# Substitutions in a minibinder against a Cryobacterium DUF1905 protein

The target is a DUF1905 domain-containing protein from Cryobacterium.

Target sequence: MGPTFTFTAALWEYSGTGAWFFVSVPADQAEDIRTLTDGRRGGFGSVKVAAALNRSRWSTSLFPSSEEGTFVLPVKKAIRQAEGVGAGDPVTIVLELLL

Starting binder sequence: NREGDRKVSEEELDRLYERIYRRIYRQFLREEGREDTPELREKLYRVYEEARRLMRRYFRRKGYKLGYLPEGLRIFEFLLFVAIDDAMQQ

Here is the predicted structure of the unmutated complex.
Amino acid sequence: MGPTFTFTAALWEYSGTGAWFFVSVPADQAEDIRTLTDGRRGGFGSVKVAAALNRSRWSTSLFPSSEEGTFVLPVKKAIRQAEGVGAGDPVTIVLELLL
Amino acid sequence: NREGDRKVSEEELDRLYERIYRRIYRQFLREEGREDTPELREKLYRVYEEARRLMRRYFRRKGYKLGYLPEGLRIFEFLLFVAIDDAMQQ
């Protein structure tokens, strides 16, 4: 089982698209993730993760975002609909790094 | 009229999107160690088409002003990275 992180962050809509929603990883955890994944990142600088939000579980990736200054986690429409969450809502995320 | 206030056409944008997509597709093959197959091309081209539709909404809202091109292309590239990754994890 890989390293696990838990955090609460507000869900936000990526501007200009209407379709993509993310949560930003807190800076301290992002620093830990960068250290743990040095030399082991996938394409586009991504880090593969198993994500959990309430009852939902899915596989996705963290992506580096220079605009946010941290990693961001995409939260797909199916997950948002299943959990009844939208832009501005705080969500508690559990990530397991899939190293 | 400043250079940034000049309009970019949808045809110019489509050419830029396709050039970027071809580069990203080759990068994806290289980084993931995958072969170029008709099935993969078709799958990822559909991802590209959806991303392109979203960017048309962005530029429509920005009045197709050339000054928004750098930001728009950064958004497009990032969304392609995310959408390709998502499609490949299904």
């Amino acid at each position: 089982m890989g390293p696990t992180f838990t955090f609460t962050a507000a869900l936000w809509e990526y501007s200009g698209t209407g379709a993509w929603f993310f949560v930003s990883v807190p800076a301290d955890q992002a620093e830990d993730i960068r250290t743990l994944t040095d030399g082991r990142r996938g394409g586009f600088g991504s880090v593969k993760v198993a994500a959990a939000l309430n009852r939902s579980r899915w596989s996705t990736s963290l992506f580096p975002s220079s605009e946010e200054g941290t990693f961001v986690l995409p939260v797909k429409k199916a997950i948002r609909q299943a959990e009844g969450v939208g832009a501005g809502d705080p969500v508690t995320i559990v990530l397991e790094l899939l190293l | 009229n400043r250079e940034g206030d000049r309009k970019v056409s949808e045809e110019e944008l489509d050419r830029l999107y396709e050039r970027i997509y071809r580069r990203i597709y080759r990068q994806f093959l290289r980084e993931e160690g995958r072969e170029d197959t008709p099935e993969l091309r078709e799958k990822l081209y559909r991802v590209y088409e959806e991303a392109r539709r979203l960017m048309r909404r962005y530029f429509r809202r920005k009045g197709y002003k050339l000054g928004y091109l750098p930001e728009g292309l950064r958004i497009f590239e990032f969304l392609l990275f995310v959408a390709i990754d998502d499609a490949m994890q299904q």

All structures and binding changes described here are computed predictions, not laboratory measurements.

## 1. Phe81Met

Does Phe81Met reduce the binder's affinity for the target?

Result: No, predicted affinity increases. Position 81, on the binder's third helix, lies against target Phe44 with either side chain. With methionine there, binder Phe28 also reaches that ring, binder Glu32 hydrogen-bonds to the backbone of target Gly43, and binder Arg74 pairs with target Glu67. A flexible side chain may let the target loop settle closer. This variant becomes the incumbent, the design on which further substitutions are made.

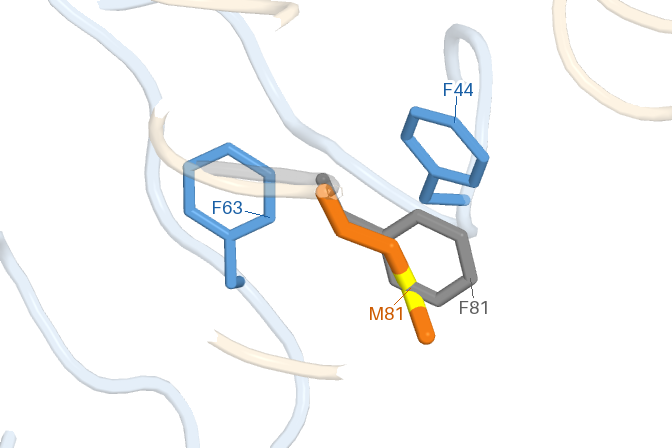
Phe81Met beside target Phe44 and Phe63, with the old side chain gray, the new one orange and target residues blue. Throughout, dashed lines are the polar contacts of just the one model drawn; the description keeps to bonds found in a majority of the models.

## 2. Ile24Trp/Asp85Met

True or false: Ile24Trp/Asp85Met weakens binding.

Result: True, modelled binding is weaker, and the incumbent stays. Tryptophan on the first helix keeps isoleucine's contact with target Phe44. Binder Met85 gives up aspartate's salt bridge to target Lys48 and hydrogen bond to target Ser61, resting on target Phe44 and Phe63. Either substitution could be responsible.

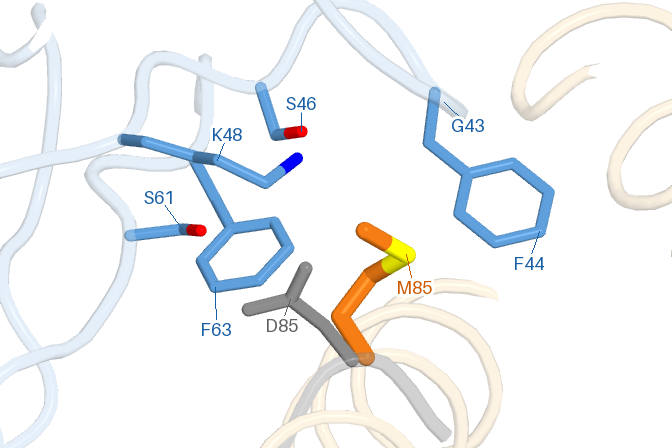
Asp85Met among target Phe44, Lys48, Ser61 and Phe63.

## 3. Ala83Met/Gln89Ala

Is the effect of Ala83Met/Gln89Ala on affinity positive, negative or null?

Result: Negative, by prediction, so the pair is dropped. Methionine, like alanine, touches target Trp20. Near the binder's end, Gln89 hydrogen-bonds to target Ser61 and the backbone of target Thr60, whereas alanine makes no lasting contact. Losing this hold on a target strand is a plausible cause.

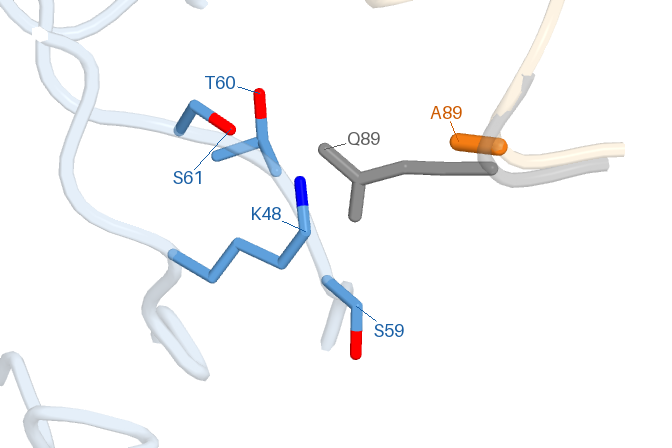
Gln89Ala near target Ser59, Thr60 and Ser61.

## 4. Glu32Ala/Met81Leu

How does Glu32Ala/Met81Leu rate as a modification to binding?

Result: Harmful, the prediction suggests. Alanine loses glutamate's hydrogen bond to the backbone of target Gly43. Leucine still meets target Phe44, but binder Phe28 leaves that residue and binder Glu31 stops bonding to its backbone. The grip on this loop appears to loosen, and the incumbent is kept.

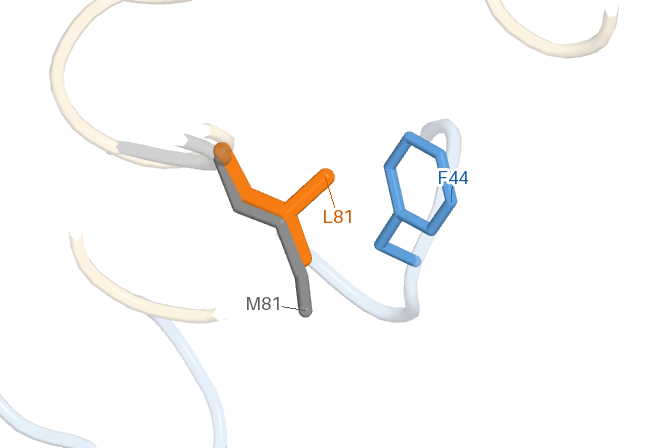
Met81Leu beside target Phe44.

## 5. Arg57Glu/Asp86Tyr

For binding, is Arg57Glu/Asp86Tyr an upgrade or a downgrade?

Result: A predicted downgrade, and it is set aside. On the second helix, binder Arg57 hydrogen-bonds to the backbone of target Thr17, while glutamate finds no steady partner. Binder Tyr86 lies against target Trp20, Pro74 and Lys76 but forfeits aspartate's salt bridge to that lysine. The added packing apparently cannot repay the lost polar contacts.

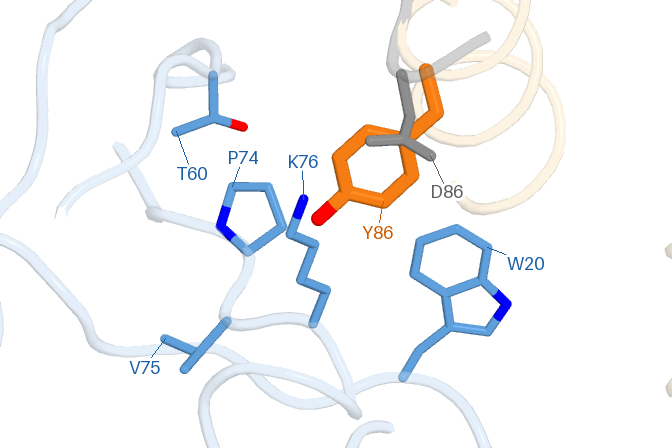
Asp86Tyr among target Trp20, Pro74 and Lys76.

## 6. Phe28Tyr/Met81Lys

Does Phe28Tyr/Met81Lys reduce affinity?

Result: Yes, computed affinity falls, so the incumbent stands. Both new side chains still touch target Phe44, and the contacts alone do not explain the decline. Placing a hydroxyl and a charge beside a nonpolar ring may carry a cost in shedding water.

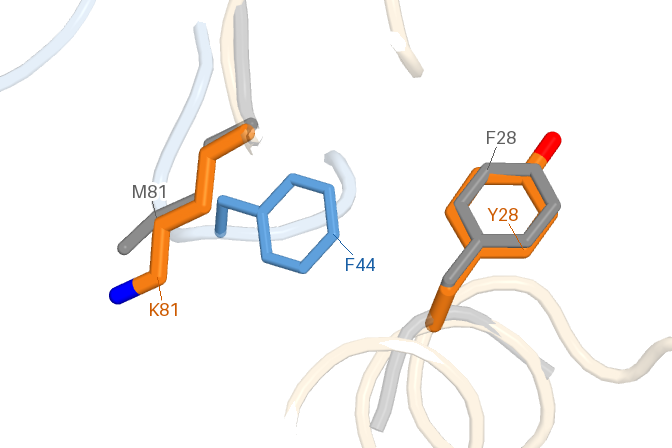
Met81Lys and Phe28Tyr around target Phe44.

## 7. Arg74Thr

True or false: Arg74Thr makes a weaker binder.

Result: False; predicted binding barely shifts. Arginine on the third helix forms a salt bridge with target Glu67, whereas threonine only grazes target Tyr14. That bridge seems to contribute little. The incumbent keeps Arg74.

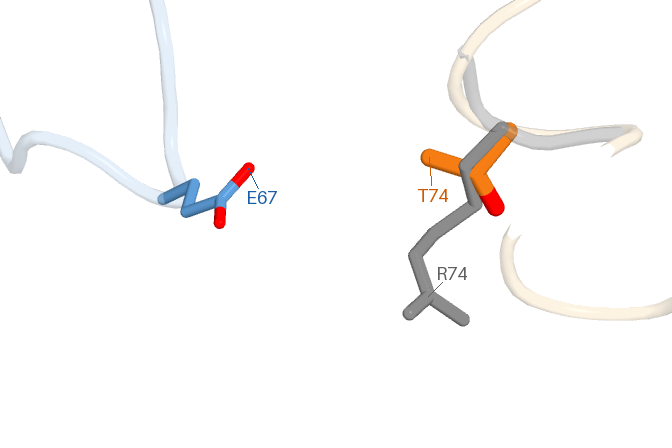
Arg74Thr near target Glu67.

## 8. Asp85Leu

Is the effect of Asp85Leu on affinity positive, negative or null?

Result: Null, as modelled, and the incumbent is unchanged. Leucine loses the polar links to target Lys48 and Ser61, stays against target Phe63 and adds target Phe44. Nonpolar packing seems to offset the loss. Since methionine makes the same trade in variant 2, suspicion there shifts toward binder Trp24, though without proof.

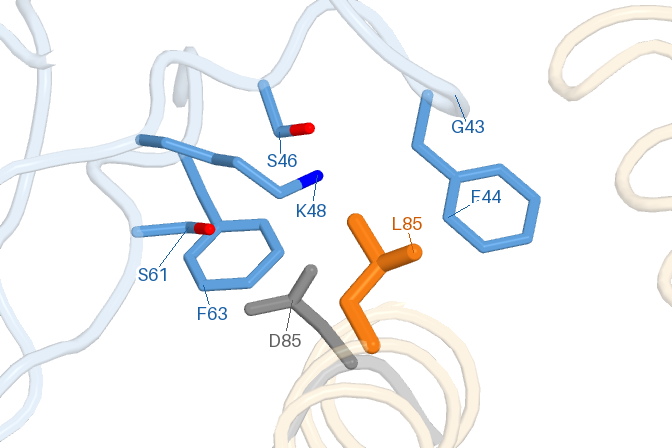
Asp85Leu among target Phe44, Lys48, Ser61 and Phe63.

## 9. Tyr58Glu/Ile75Lys

How does Tyr58Glu/Ile75Lys rate as a change to binding?

Result: Beneficial, by prediction, and both substitutions join Met81 in the incumbent. Binder position 58 only brushes target Ser15, before and after. Binder Ile75 rests on target Tyr14 and Ser15; lysine keeps the tyrosine contact, adds a backbone hydrogen bond with it, and takes over the salt bridge to target Glu67 from binder Arg74. A long nonpolar stem with a charged tip plausibly suits this spot, although the pair does not isolate its effect.

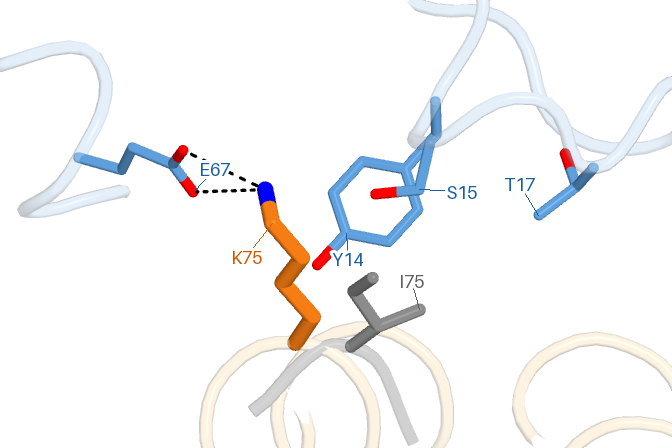
Ile75Lys among target Tyr14, Ser15 and Glu67.

## 10. Lys75His/Met81Ser

Is Lys75His/Met81Ser an upgrade or a downgrade for binding?

Result: A computed downgrade, so neither is kept. Histidine touches and hydrogen-bonds to target Tyr14 but lacks the salt bridge to target Glu67. Serine remains next to target Phe44 while offering much less nonpolar surface than methionine. Both losses may matter.

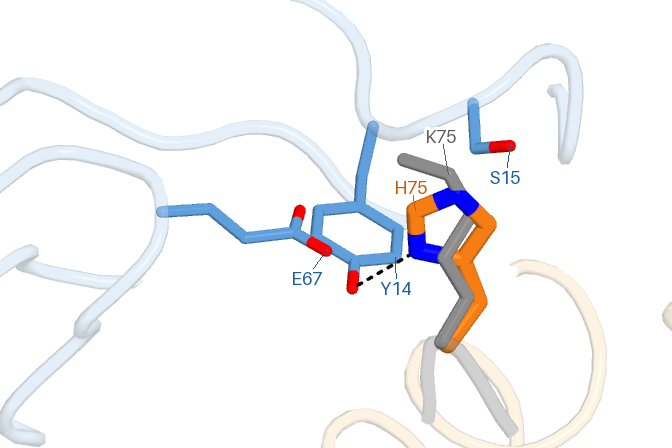
Lys75His beside target Tyr14, Ser15 and Glu67.

## 11. Met81Phe/Ala83Ile

Does Met81Phe/Ala83Ile lower affinity for the target?

Result: Yes, affinity is expected to drop, and the incumbent holds. Binder positions 81 and 83 keep their respective target partners, Phe44 and Trp20. However, binder Ile84 parts from target Phe44, and binder Lys75 loses its salt bridge. The outcome agrees with the preference for methionine in variant 1, though Ala83Ile may contribute.

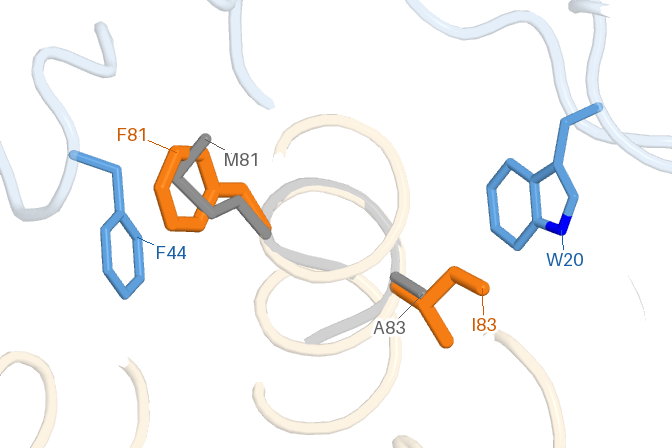
Met81Phe and Ala83Ile with target Phe44 and Trp20.

## 12. Ile24Tyr/Lys75Trp

True or false: Ile24Tyr/Lys75Trp weakens binding.

Result: True, predicted binding is far weaker, and the variant is discarded. Tyrosine maintains the contact with target Phe44. Tryptophan spreads over target Trp12, Tyr14 and Glu67 without lysine's salt bridge or backbone hydrogen bond. Binder Phe78 also loses target Tyr14 and Ser65, and binder Arg57 loses its bond to target Thr17, suggesting that the added bulk disturbs the surrounding fit.

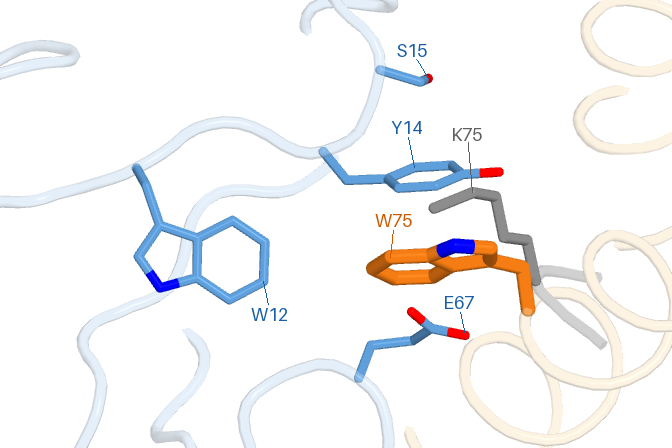
Lys75Trp among target Trp12, Tyr14 and Glu67.

## 13. Phe28Asn/Leu54Gln

Is the effect of Phe28Asn/Leu54Gln on affinity positive, negative or null?

Result: Negative in the model, leaving the incumbent in place. Asparagine offers target Phe44 a small polar group in place of a ring. Binder position 54 moves from touching target Thr17 to hydrogen-bonding with target Trp20. Meanwhile, binder Arg57 and Lys75 lose their polar links to the target, which may outweigh the new bond.

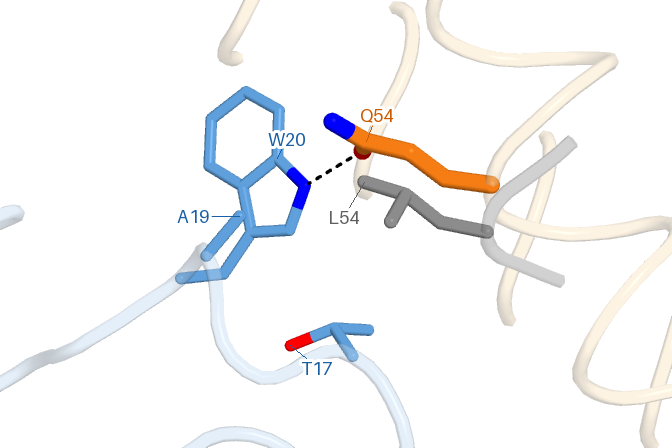
Leu54Gln near target Thr17, Ala19 and Trp20.

## 14. Ala83Met/Asp85Ile

How does Ala83Met/Asp85Ile rate as a modification to binding?

Result: Beneficial, as computed, and both enter the incumbent. Methionine presents a larger nonpolar side chain than alanine to target Trp20. Isoleucine gives up the hydrogen bond to target Ser61, keeps target Phe63 and reaches target Gly43 and Phe44. Better coverage of these aromatic rings is a likely explanation. Neither substitution earns sole credit: Ala83Met also appears in the weaker variant 3, and leucine at binder position 85 is neutral.

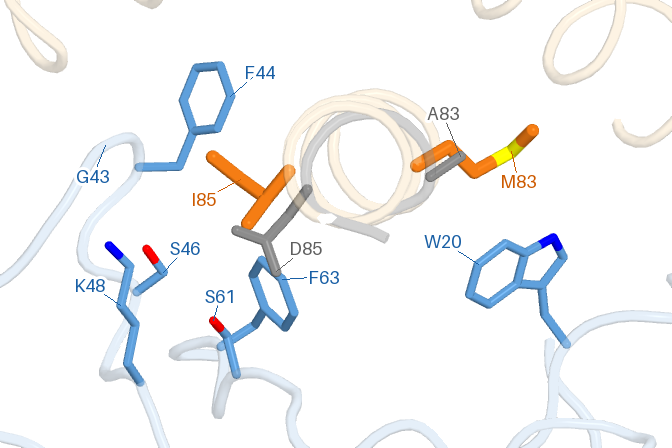
Asp85Ile and Ala83Met with target Trp20, Gly43, Phe44 and Phe63.

## 15. Glu58Tyr/Asp86Glu

For binding, is Glu58Tyr/Asp86Glu an upgrade or a downgrade?

Result: Neither; it is a predicted sideways move and is not adopted. The restored tyrosine only skims target Ser15, which glutamate now rests against. Binder Glu86 stays on target Trp20 and exchanges the salt bridge to target Lys76 for a hydrogen bond to target Thr60 and contact with target Pro74. These changes may roughly cancel.

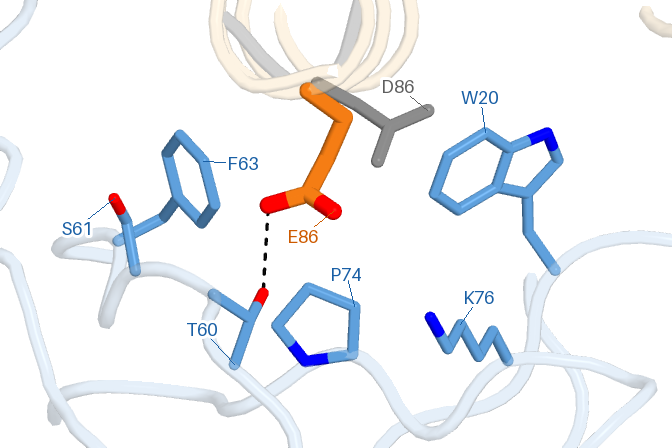
Asp86Glu among target Trp20, Thr60, Pro74 and Lys76.

## 16. Leu79Met

Does Leu79Met reduce affinity?

Result: No, modelled affinity holds steady. From the third helix, both side chains reach target Tyr14 and Trp20, so either of these similarly sized nonpolar residues seems adequate. The incumbent retains Leu79.

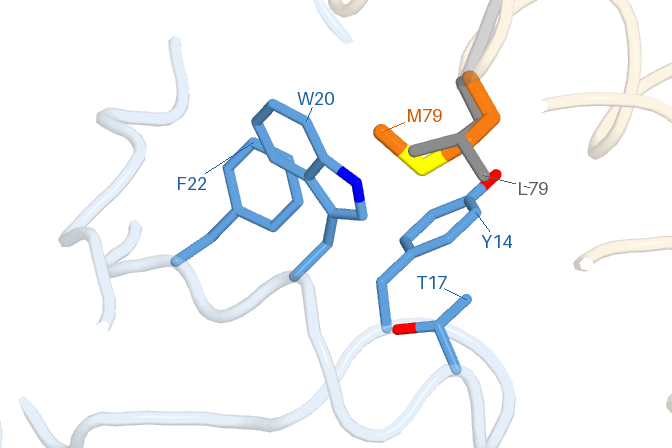
Leu79Met beside target Tyr14, Trp20 and Phe22.

## 17. Glu31Leu/Leu79Val

True or false: Glu31Leu/Leu79Val makes a weaker binder.

Result: True, it is predicted to be weaker and is not carried forward. Binder Leu31 touches target Phe44, but its side chain cannot replace glutamate's hydrogen bond to that backbone. The shorter valine keeps target Tyr14 and falls short of target Trp20. Either loss could account for the decline.

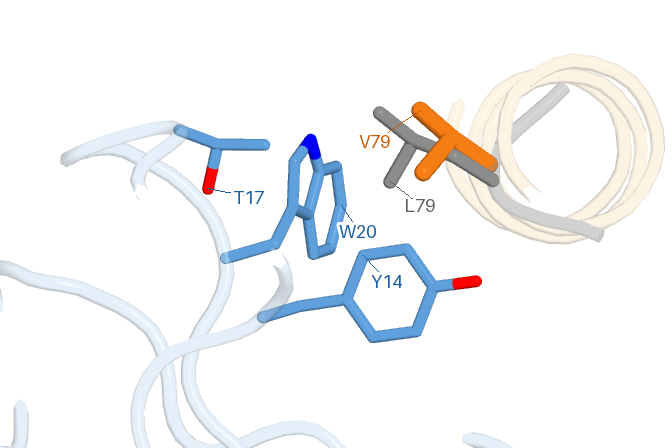
Leu79Val near target Tyr14, Thr17 and Trp20.

## 18. Gln27Thr/Met81Leu

Is the effect of Gln27Thr/Met81Leu on affinity positive, negative or null?

Result: Negative, by prediction, so the incumbent remains. Both positions still meet target Phe44, and leucine adds target Phe63, while binder Ile84 slips off target Phe44. The contacts give no clear cause, although branched side chains may fit less well around that ring.

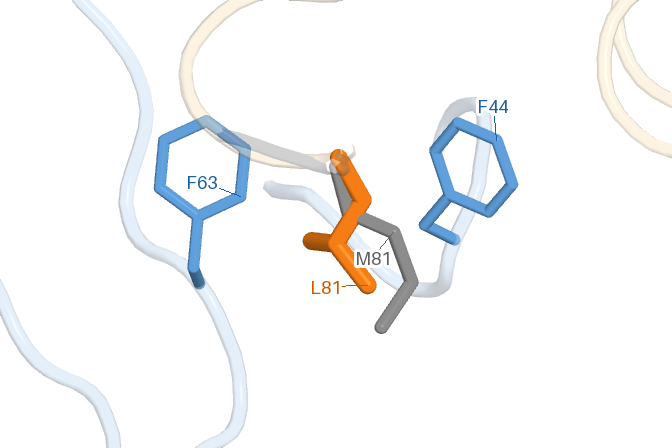
Met81Leu beside target Phe44 and Phe63.

## What this target wants from a binder

The best design overall is variant 14, which carries Tyr58Glu/Ile75Lys/Phe81Met/Ala83Met/Asp85Ile and is predicted to bind far better than the start.

Final binder sequence: NREGDRKVSEEELDRLYERIYRRIYRQFLREEGREDTPELREKLYRVYEEARRLMRREFRRKGYKLGYLPEGLRKFEFLLMVMIIDAMQQ

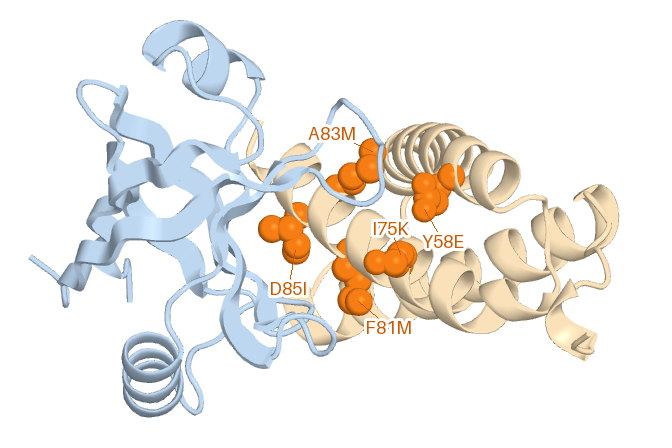
The final complex, with the target pale blue, the binder pale orange and side chains that differ from the start as orange spheres.

The predictions favor a nonpolar face on the binder's third helix, laid across the target's aromatic residues. Binder Phe78 and Val82, never varied here, cover target Phe22 and Phe63. Leucine or methionine at binder position 79 spans target Tyr14 and Trp20, and binder Met83 and Ile85 are favored as a pair. Target Phe44 is surrounded by binder Ile24, Gln27, Phe28, Met81, Ile84 and Ile85, with methionine preferred to phenylalanine at 81.

Around this core, the predictions favor keeping polar anchors: binder Glu31 and Glu32 on the backbone of target Phe44 and Gly43, binder Arg57 on that of target Thr17, binder Lys75 between target Tyr14 and Glu67, and binder Gln89 at target Ser61. Either acidic residue appears acceptable at binder position 86, and positions 58 and 74 seem tolerant.

The predictions disfavor variants that put large aromatics at binder positions 24 or 75, replace Met81, make position 28 more polar, shorten position 79 or strip the polar anchors. These cautions rest mostly on paired substitutions, so the share of each remains uncertain.